# An antibody Fv against the strands and loops of PqqD

The starting design was an antibody Fv set against the strands and adjoining loops of coenzyme PQQ synthesis protein D (PqqD) from Actinomycetes. All structures and outcomes described here were model predictions, not experimental findings.

Target sequence: METFLRSELELAVTEYGAVLLDLRDGQYWQLSRTAARVVQALRDGRGRDGAVADLTSHFDVAVERARQDVDTLLDELRSAGLAVR

Starting design: VH: EVQLQESGPSLVKPSQTLSLTCSVTGDSYSRSIWSWIRKFPGNKLEYMGYIYLPDLKDYHPSLKSRISITRDTSKNQYYLQLNSVTTEDTATYYCARYLGDYWGQGTSVTVSS VL: DIVLTQSPATLSVTPGDSVSLSCRASQSVGDRLHWYQQKSHESPRLLIKYASERLSGIPSRFSGSGSGTDFTLSINSVETEDFGMYFCQQMYELPYTFGGGTKLEIK

This is the structural model for those sequences.
Amino acid sequence: METFLRSELELAVTEYGAVLLDLRDGQYWQLSRTAARVVQALRDGRGRDGAVADLTSHFDVAVERARQDVDTLLDELRSAGLAVR
Amino acid sequence: EVQLQESGPSLVKPSQTLSLTCSVTGDSYSRSIWSWIRKFPGNKLEYMGYIYLPDLKDYHPSLKSRISITRDTSKNQYYLQLNSVTTEDTATYYCARYLGDYWGQGTSVTVSS
Amino acid sequence: DIVLTQSPATLSVTPGDSVSLSCRASQSVGDRLHWYQQKSHESPRLLIKYASERLSGIPSRFSGSGSGTDFTLSINSVETEDFGMYFCQQMYELPYTFGGGTKLEIK
Repeated sequence: METFLRSELELAVTEYGAVLLDLRDGQYWQLSRTAARVVQALRDGRGRDGAVADLTSHFDVAVERARQDVDTLLDELRSAGLAVR
Repeated sequence: EVQLQESGPSLVKPSQTLSLTCSVTGDSYSRSIWSWIRKFPGNKLEYMGYIYLPDLKDYHPSLKSRISITRDTSKNQYYLQLNSVTTEDTATYYCARYLGDYWGQGTSVTVSS
Repeated sequence: DIVLTQSPATLSVTPGDSVSLSCRASQSVGDRLHWYQQKSHESPRLLIKYASERLSGIPSRFSGSGSGTDFTLSINSVETEDFGMYFCQQMYELPYTFGGGTKLEIK
């Protein structure tokens, strides 16, 4: 079972990461470059494992740290009501 | 608890720039999106645009060439500039939170010689 | 631009009457349709968001229904404080547009 973002969220890339925009609730969240990669993997349907692979491919980070960072972000997205499942 | 207040001139001459300020108090501006709306004589409302980050904004397509919405987070303020005004820009101008759940009191602006 | 057509333009009623205000969109806006009340010399007041979600503090006599292109604001047993202008607004796509309004006035 993969985590999916709410369908009404938009992602805007910036110089320092991204912005996740919720036009239904009129709110936005600023994302770091690593968080932006995780969110993009979810939007692409590559799930948790795809997000981990993106972090290890594009940053100097160990797999176990990348897993922890992805899981932390997924929990934050769920707590903010931005993720389905 | 969120409060918005518009300020600026009530009279602007044709061809000049209309500049308005919205001052925000309360907790809403940390993740909120802010907008400008105007009401013309005859009860016609027009949504002018919104801003959430200094470079992340969107405007009514017909105003795009002469509108600028900006913000100063250190002052909890955001601004409207409307260039090259005509008498057709005479309206009451409101600042509001994006979803329209909080509005300022409005400021009446007349464009006249 | 998405055009919102409100009808009737004016609705004259006696307090205690129940009324329905119509808003029709020129294309589907899903549920992205909001209802405002505006009294003389006041700012707009959001009553209903997303077609049917009444805001906190709005009396239960106000309700909204519809989706897509046809929307209704209903006021059950109009009170004297309800007289004024009512606007619908779509926030489906820019430019976000308002209807022309319905004036609710005392008969």

Numbering is sequential along each chain, and binder residues are marked heavy or light. Heavy R31 paired backbone to backbone with target Y28, while heavy Y52, L53 and L56 covered a hydrophobic patch around target V19. Heavy Y98 and L99 lay against the target's L23–G26 turn. Light D31 and E53 formed salt bridges with target R24, as did light R32 with target E8.

## The strand face and its surroundings

The first mutant combined heavy Y52V, heavy Y98F and light M91K, and it ranked better, becoming the incumbent. The valine kept target L21 and Y28 covered but gave up a backbone hydrogen bond and contact with target V19. The phenylalanine still met target L23 and G26, suggesting that the hydroxyl was dispensable. Light 91 made no lasting contact in either form, and the contacts did not explain the gain.

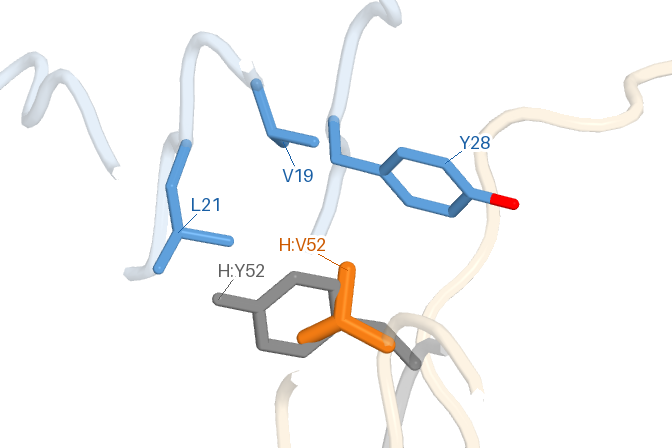
Heavy Y52V beside target V19, L21 and Y28, with the old side chain gray, the new one orange and target residues blue. Dashes in these pictures mark polar contacts in a single prediction; the text goes by what most predictions agree on, which may be fewer bonds.

Heavy S32D with L53Q was predicted to be severely damaging. The leucine had rested on target Y28 and Q30, while the serine had only grazed the surface. The mutant could not be placed reliably, so lost hydrophobic packing and an acid near target D25 remained only possible causes.

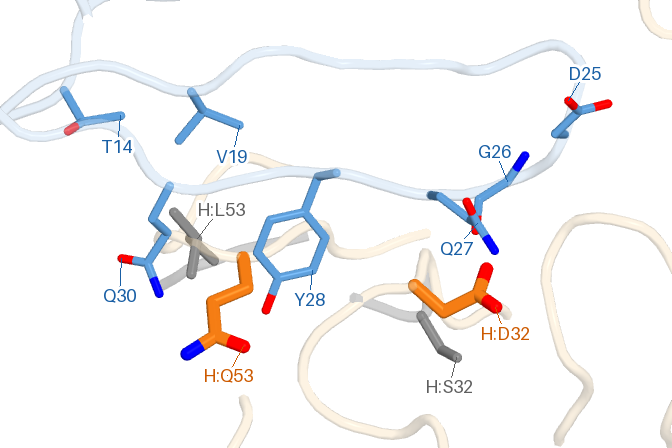
Heavy L53Q and S32D laid onto the incumbent's pose, near target V19, D25, Y28 and Q30.

With heavy S32R, K57A and D58Y, predicted binding was stronger, and all three were carried forward. The arginine merely brushed target G26 and Y28, and the other two made no stable contact. The benefit may have been indirect: heavy Y29 gained packing and a hydrogen bond with target Q27, and heavy R31 gained a hydrogen bond to the target Y28 backbone, although light D31 lost its salt bridge.

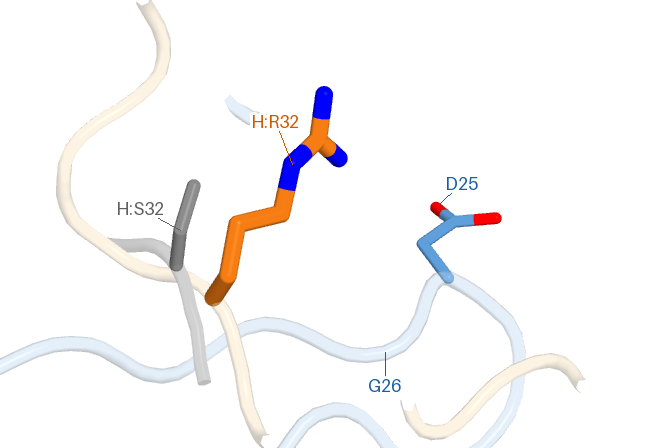
Heavy S32R near target D25 and G26.

Heavy Y29N, S30G and R31N left the ranking about level and were not kept. Heavy N29 preserved the hydrogen bond to target Q27, heavy N31 kept the backbone pairing, and the glycine's backbone bonded to target Y28. These polar links may have offset the packing lost at target Q27 and W29.

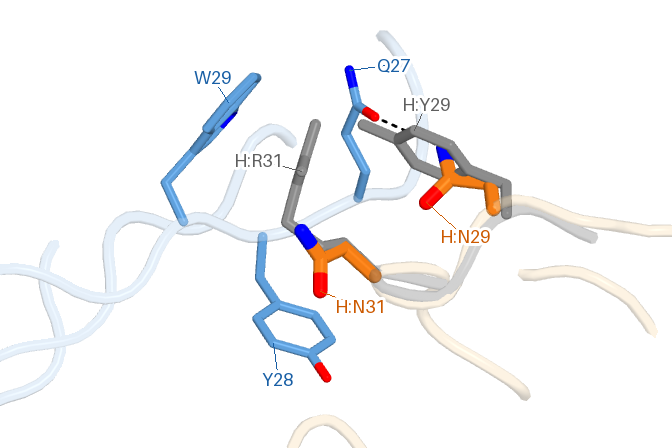
Heavy R31N and Y29N along target Q27, Y28 and W29.

## The turn and the charged rim

The modelled interaction got weaker with heavy Y29S and F98V. Serine still hydrogen-bonded to target Q27 but lacked the ring's packing. Valine reached target L23 and G26, presumably covering them less fully, and light Y50 lost its hold on target E8. Either missing ring could have mattered.

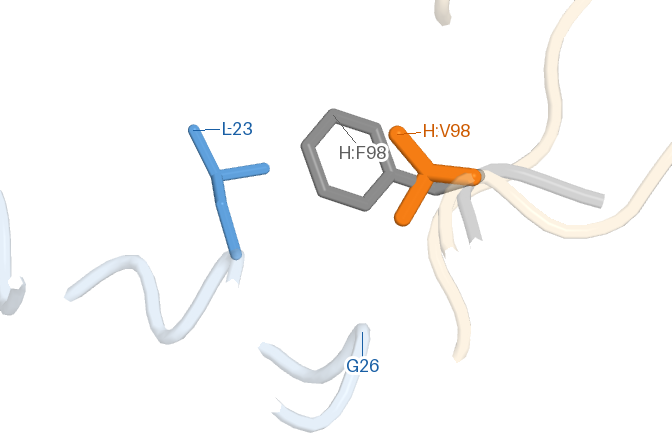
Heavy F98V against target L23 and G26.

A mutant carrying heavy F98I, light R32K and light Y50L ranked far worse. Isoleucine lost target L23, lysine lost the salt bridge to target E8, and leucine could not replace the tyrosine's hydrogen bond to that glutamate. Heavy I33 also lost its backbone pairing with target G26, so the damage was probably distributed.

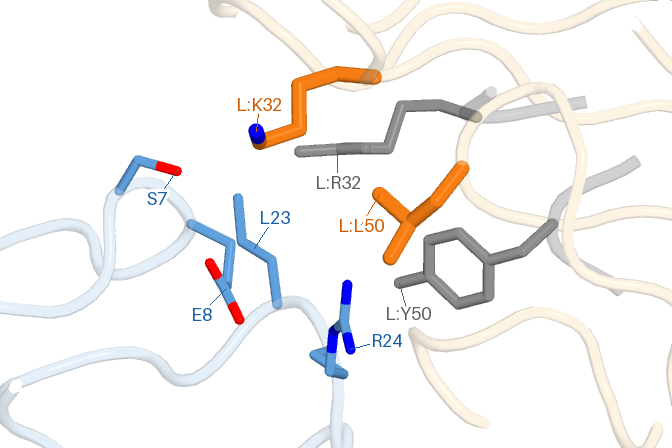
Light Y50L and R32K around target E8 and R24.

## Along the strand edge and out to the rim

Predicted binding was much weaker after heavy S30V, R32E and L56I. The pose shifted, the isoleucine retained target V19 but not A12, and heavy Y29 left target Q27. As with the earlier aspartate, negative charge at heavy 32 may have been unwelcome near target D25, though neither acid was tested alone.

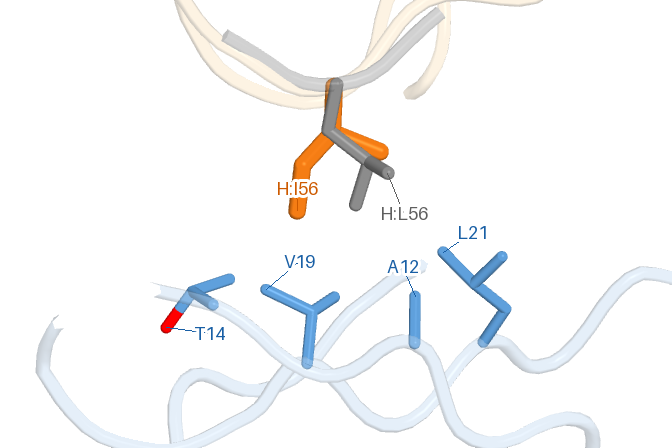
Heavy L56I near target A12, V19 and L21.

Heavy I33L and L53V were predicted to be tolerated, without displacing the incumbent. Heavy L33 kept the backbone bond to target G26 and extended its packing to target L21 and Y28. Heavy V53 stayed on target Y28 while exchanging Q30 for V19. Both sites apparently accepted a different aliphatic shape.

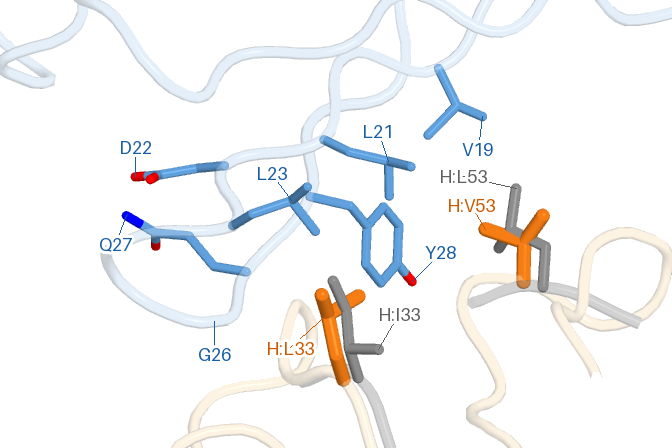
Heavy I33L and L53V among target V19, L21, G26 and Y28.

Pairing heavy R32K with light Y50N also left predicted binding essentially unchanged, and the incumbent stayed. Lysine preserved the positive charge and the glancing contact. Asparagine remained against target R24 but lost E8, a loss perhaps balanced by the restored salt bridge between light D31 and target R24.

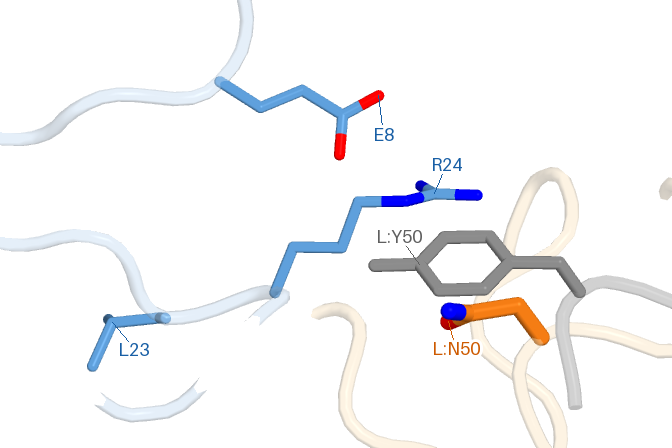
Light Y50N beside target E8, L23 and R24.

Heavy S30R, R31N and I33Q made the modelled interaction much weaker. Backbone pairing survived, and the glutamine even added a hydrogen bond to the target Q27 backbone. However, heavy 31 lost target W29 and heavy F98 lost target G26. Because heavy R31N had appeared in a tolerated mutant, suspicion fell on the polar amide at heavy 33 or the added arginine.

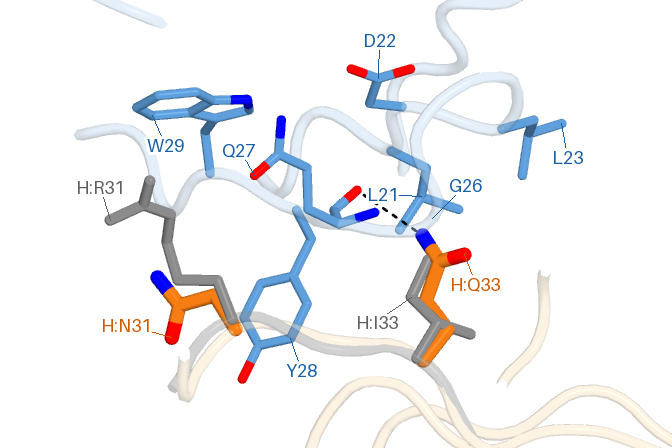
Heavy I33Q and R31N along target G26, Q27, Y28 and W29.

Light Y50L with Y96Q ranked worse. Leucine again kept target R24 and lost E8, while glutamine gave up a faint contact with target L23. Losing the tyrosine at light 50 had been tolerated in the asparagine mutant, so the missing hydrogen bond was an incomplete explanation.

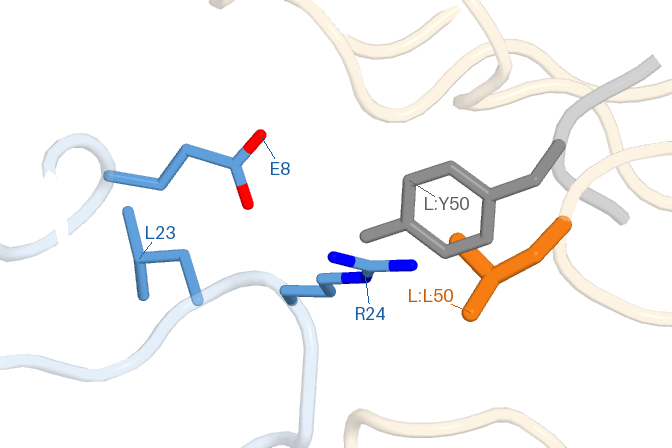
Light Y50L near target E8, L23 and R24.

## The hydrophobic patch and the neighboring turn

Together, heavy Y29T, heavy L56Y and light Y50N were predicted to be highly damaging. The Fv adopted a different pose, with neither the threonine nor the asparagine holding the target. Heavy 56 moved from target A12 and V19 to T14, E15 and Y16, suggesting that tyrosine was too bulky for the leucine's site.

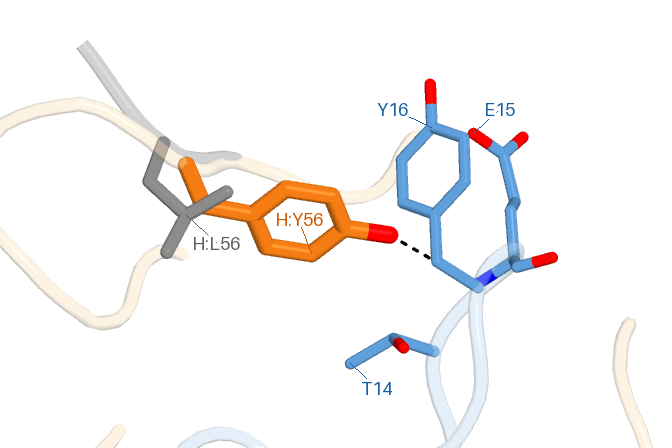
Heavy L56Y near target T14, E15 and Y16, with the old binder laid onto the new pose.

For heavy S30Q, R31T and R32H, predicted binding was weaker. The glutamine's backbone bonded to target Y28, and both threonine and histidine engaged target Q27. These additions apparently did not repay the loss of heavy R31's packing against target Y28 and W29, or of heavy Y29's hold on target Q27.

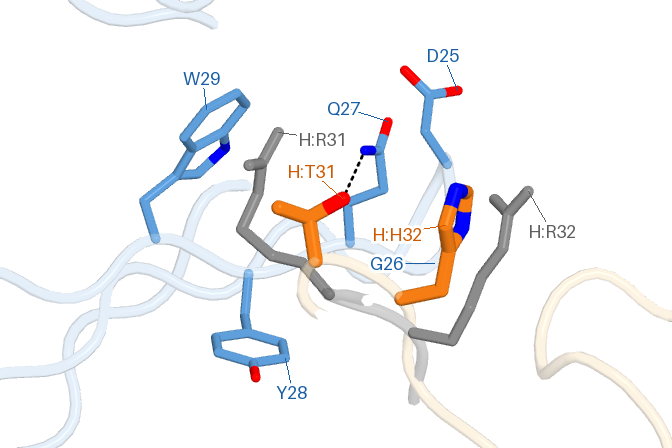
Heavy R31T and R32H beside target Q27, Y28 and W29.

The combination of heavy L53N, heavy F98V and light Y92N ranked far worse. Heavy N53 gained a hydrogen bond to target Q30, but the valine lost target L23 and heavy I33 lost its backbone pairing. Light 92 stayed out of contact. The new polar bond was probably a poor exchange for hydrophobic coverage.

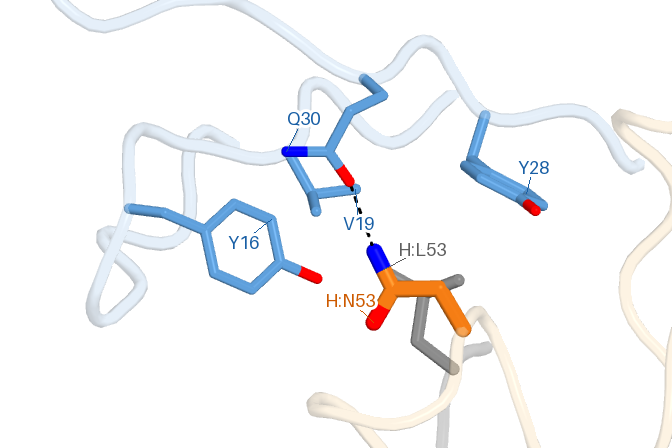
Heavy L53N near target V19, Y28 and Q30.

Heavy V52Q with L99I greatly weakened the modelled interaction. Glutamine gained a backbone hydrogen bond to target Y28 but abandoned target L21, a nonpolar surface plausibly better suited to valine. Isoleucine kept target D25 and lost G26.

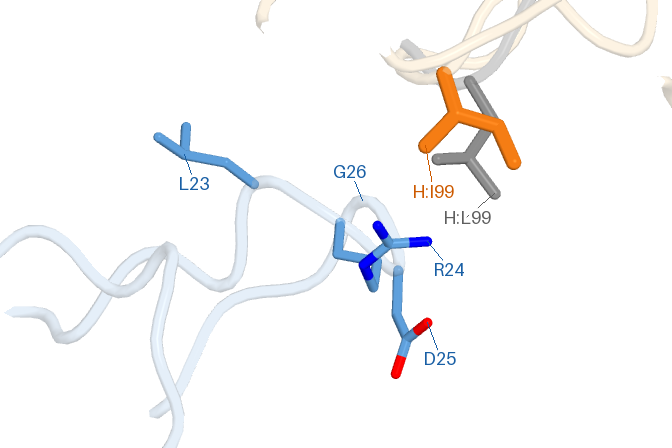
Heavy L99I at the turn formed by target L23, R24, D25 and G26.

Heavy L99I with light L94F was predicted to be advantageous, and this mutant became the incumbent. Isoleucine again kept only target D25, and light 94 made no persistent contact before or after, so the contacts left the gain unexplained. The result did point to heavy V52Q as the likelier liability in the preceding mutant.

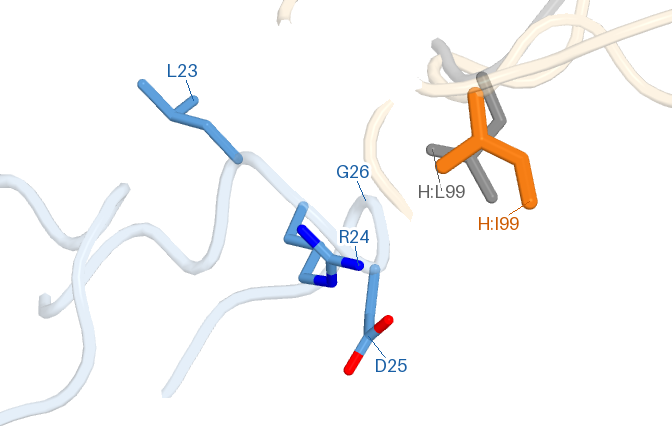
Heavy L99I beside target D25 and G26.

## The interface as a whole

That last incumbent was the best design overall and ranked far better than the start, with moderate confidence in its predicted interface. It carried heavy S32R, Y52V, K57A, D58Y, Y98F and L99I, plus light M91K and L94F.

Final design: VH: EVQLQESGPSLVKPSQTLSLTCSVTGDSYSRRIWSWIRKFPGNKLEYMGYIVLPDLAYYHPSLKSRISITRDTSKNQYYLQLNSVTTEDTATYYCARFIGDYWGQGTSVTVSS VL: DIVLTQSPATLSVTPGDSVSLSCRASQSVGDRLHWYQQKSHESPRLLIKYASERLSGIPSRFSGSGSGTDFTLSINSVETEDFGMYFCQQKYEFPYTFGGGTKLEIK

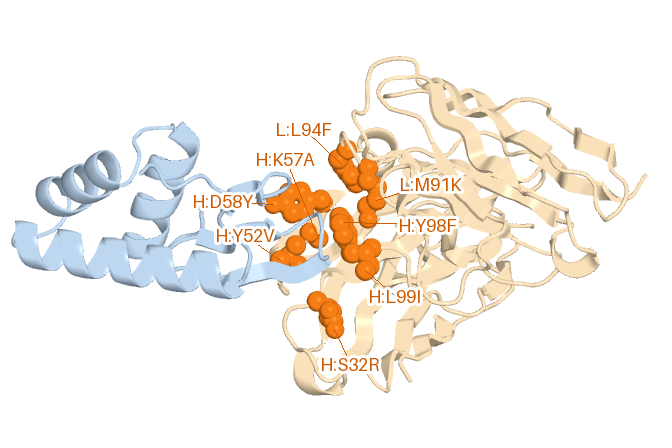
The final complex, with the target pale blue, the binder pale orange and side chains that differ from the start as orange spheres.

The predictions favored backbone pairing from heavy 31 and 33 to target Y28 and G26, supported by tyrosine at heavy 29, arginine at heavy 31, a basic residue at heavy 32 and an aliphatic one at heavy 33. They favored aliphatic side chains at heavy 52, 53 and 56 over target A12, V19, L21 and Y28, with heavy Y58 joining at L21. At the turn they preferred heavy F98 and I99, and at the rim light R32 and Y50 against target E8, with light E53 opposite target R24.

They disfavored mutants with acids at heavy 32, amides at heavy 33, 52 or 53, tyrosine at heavy 56, branched aliphatics at heavy 98 or leucine at light 50, although each of these was seen only alongside other mutations.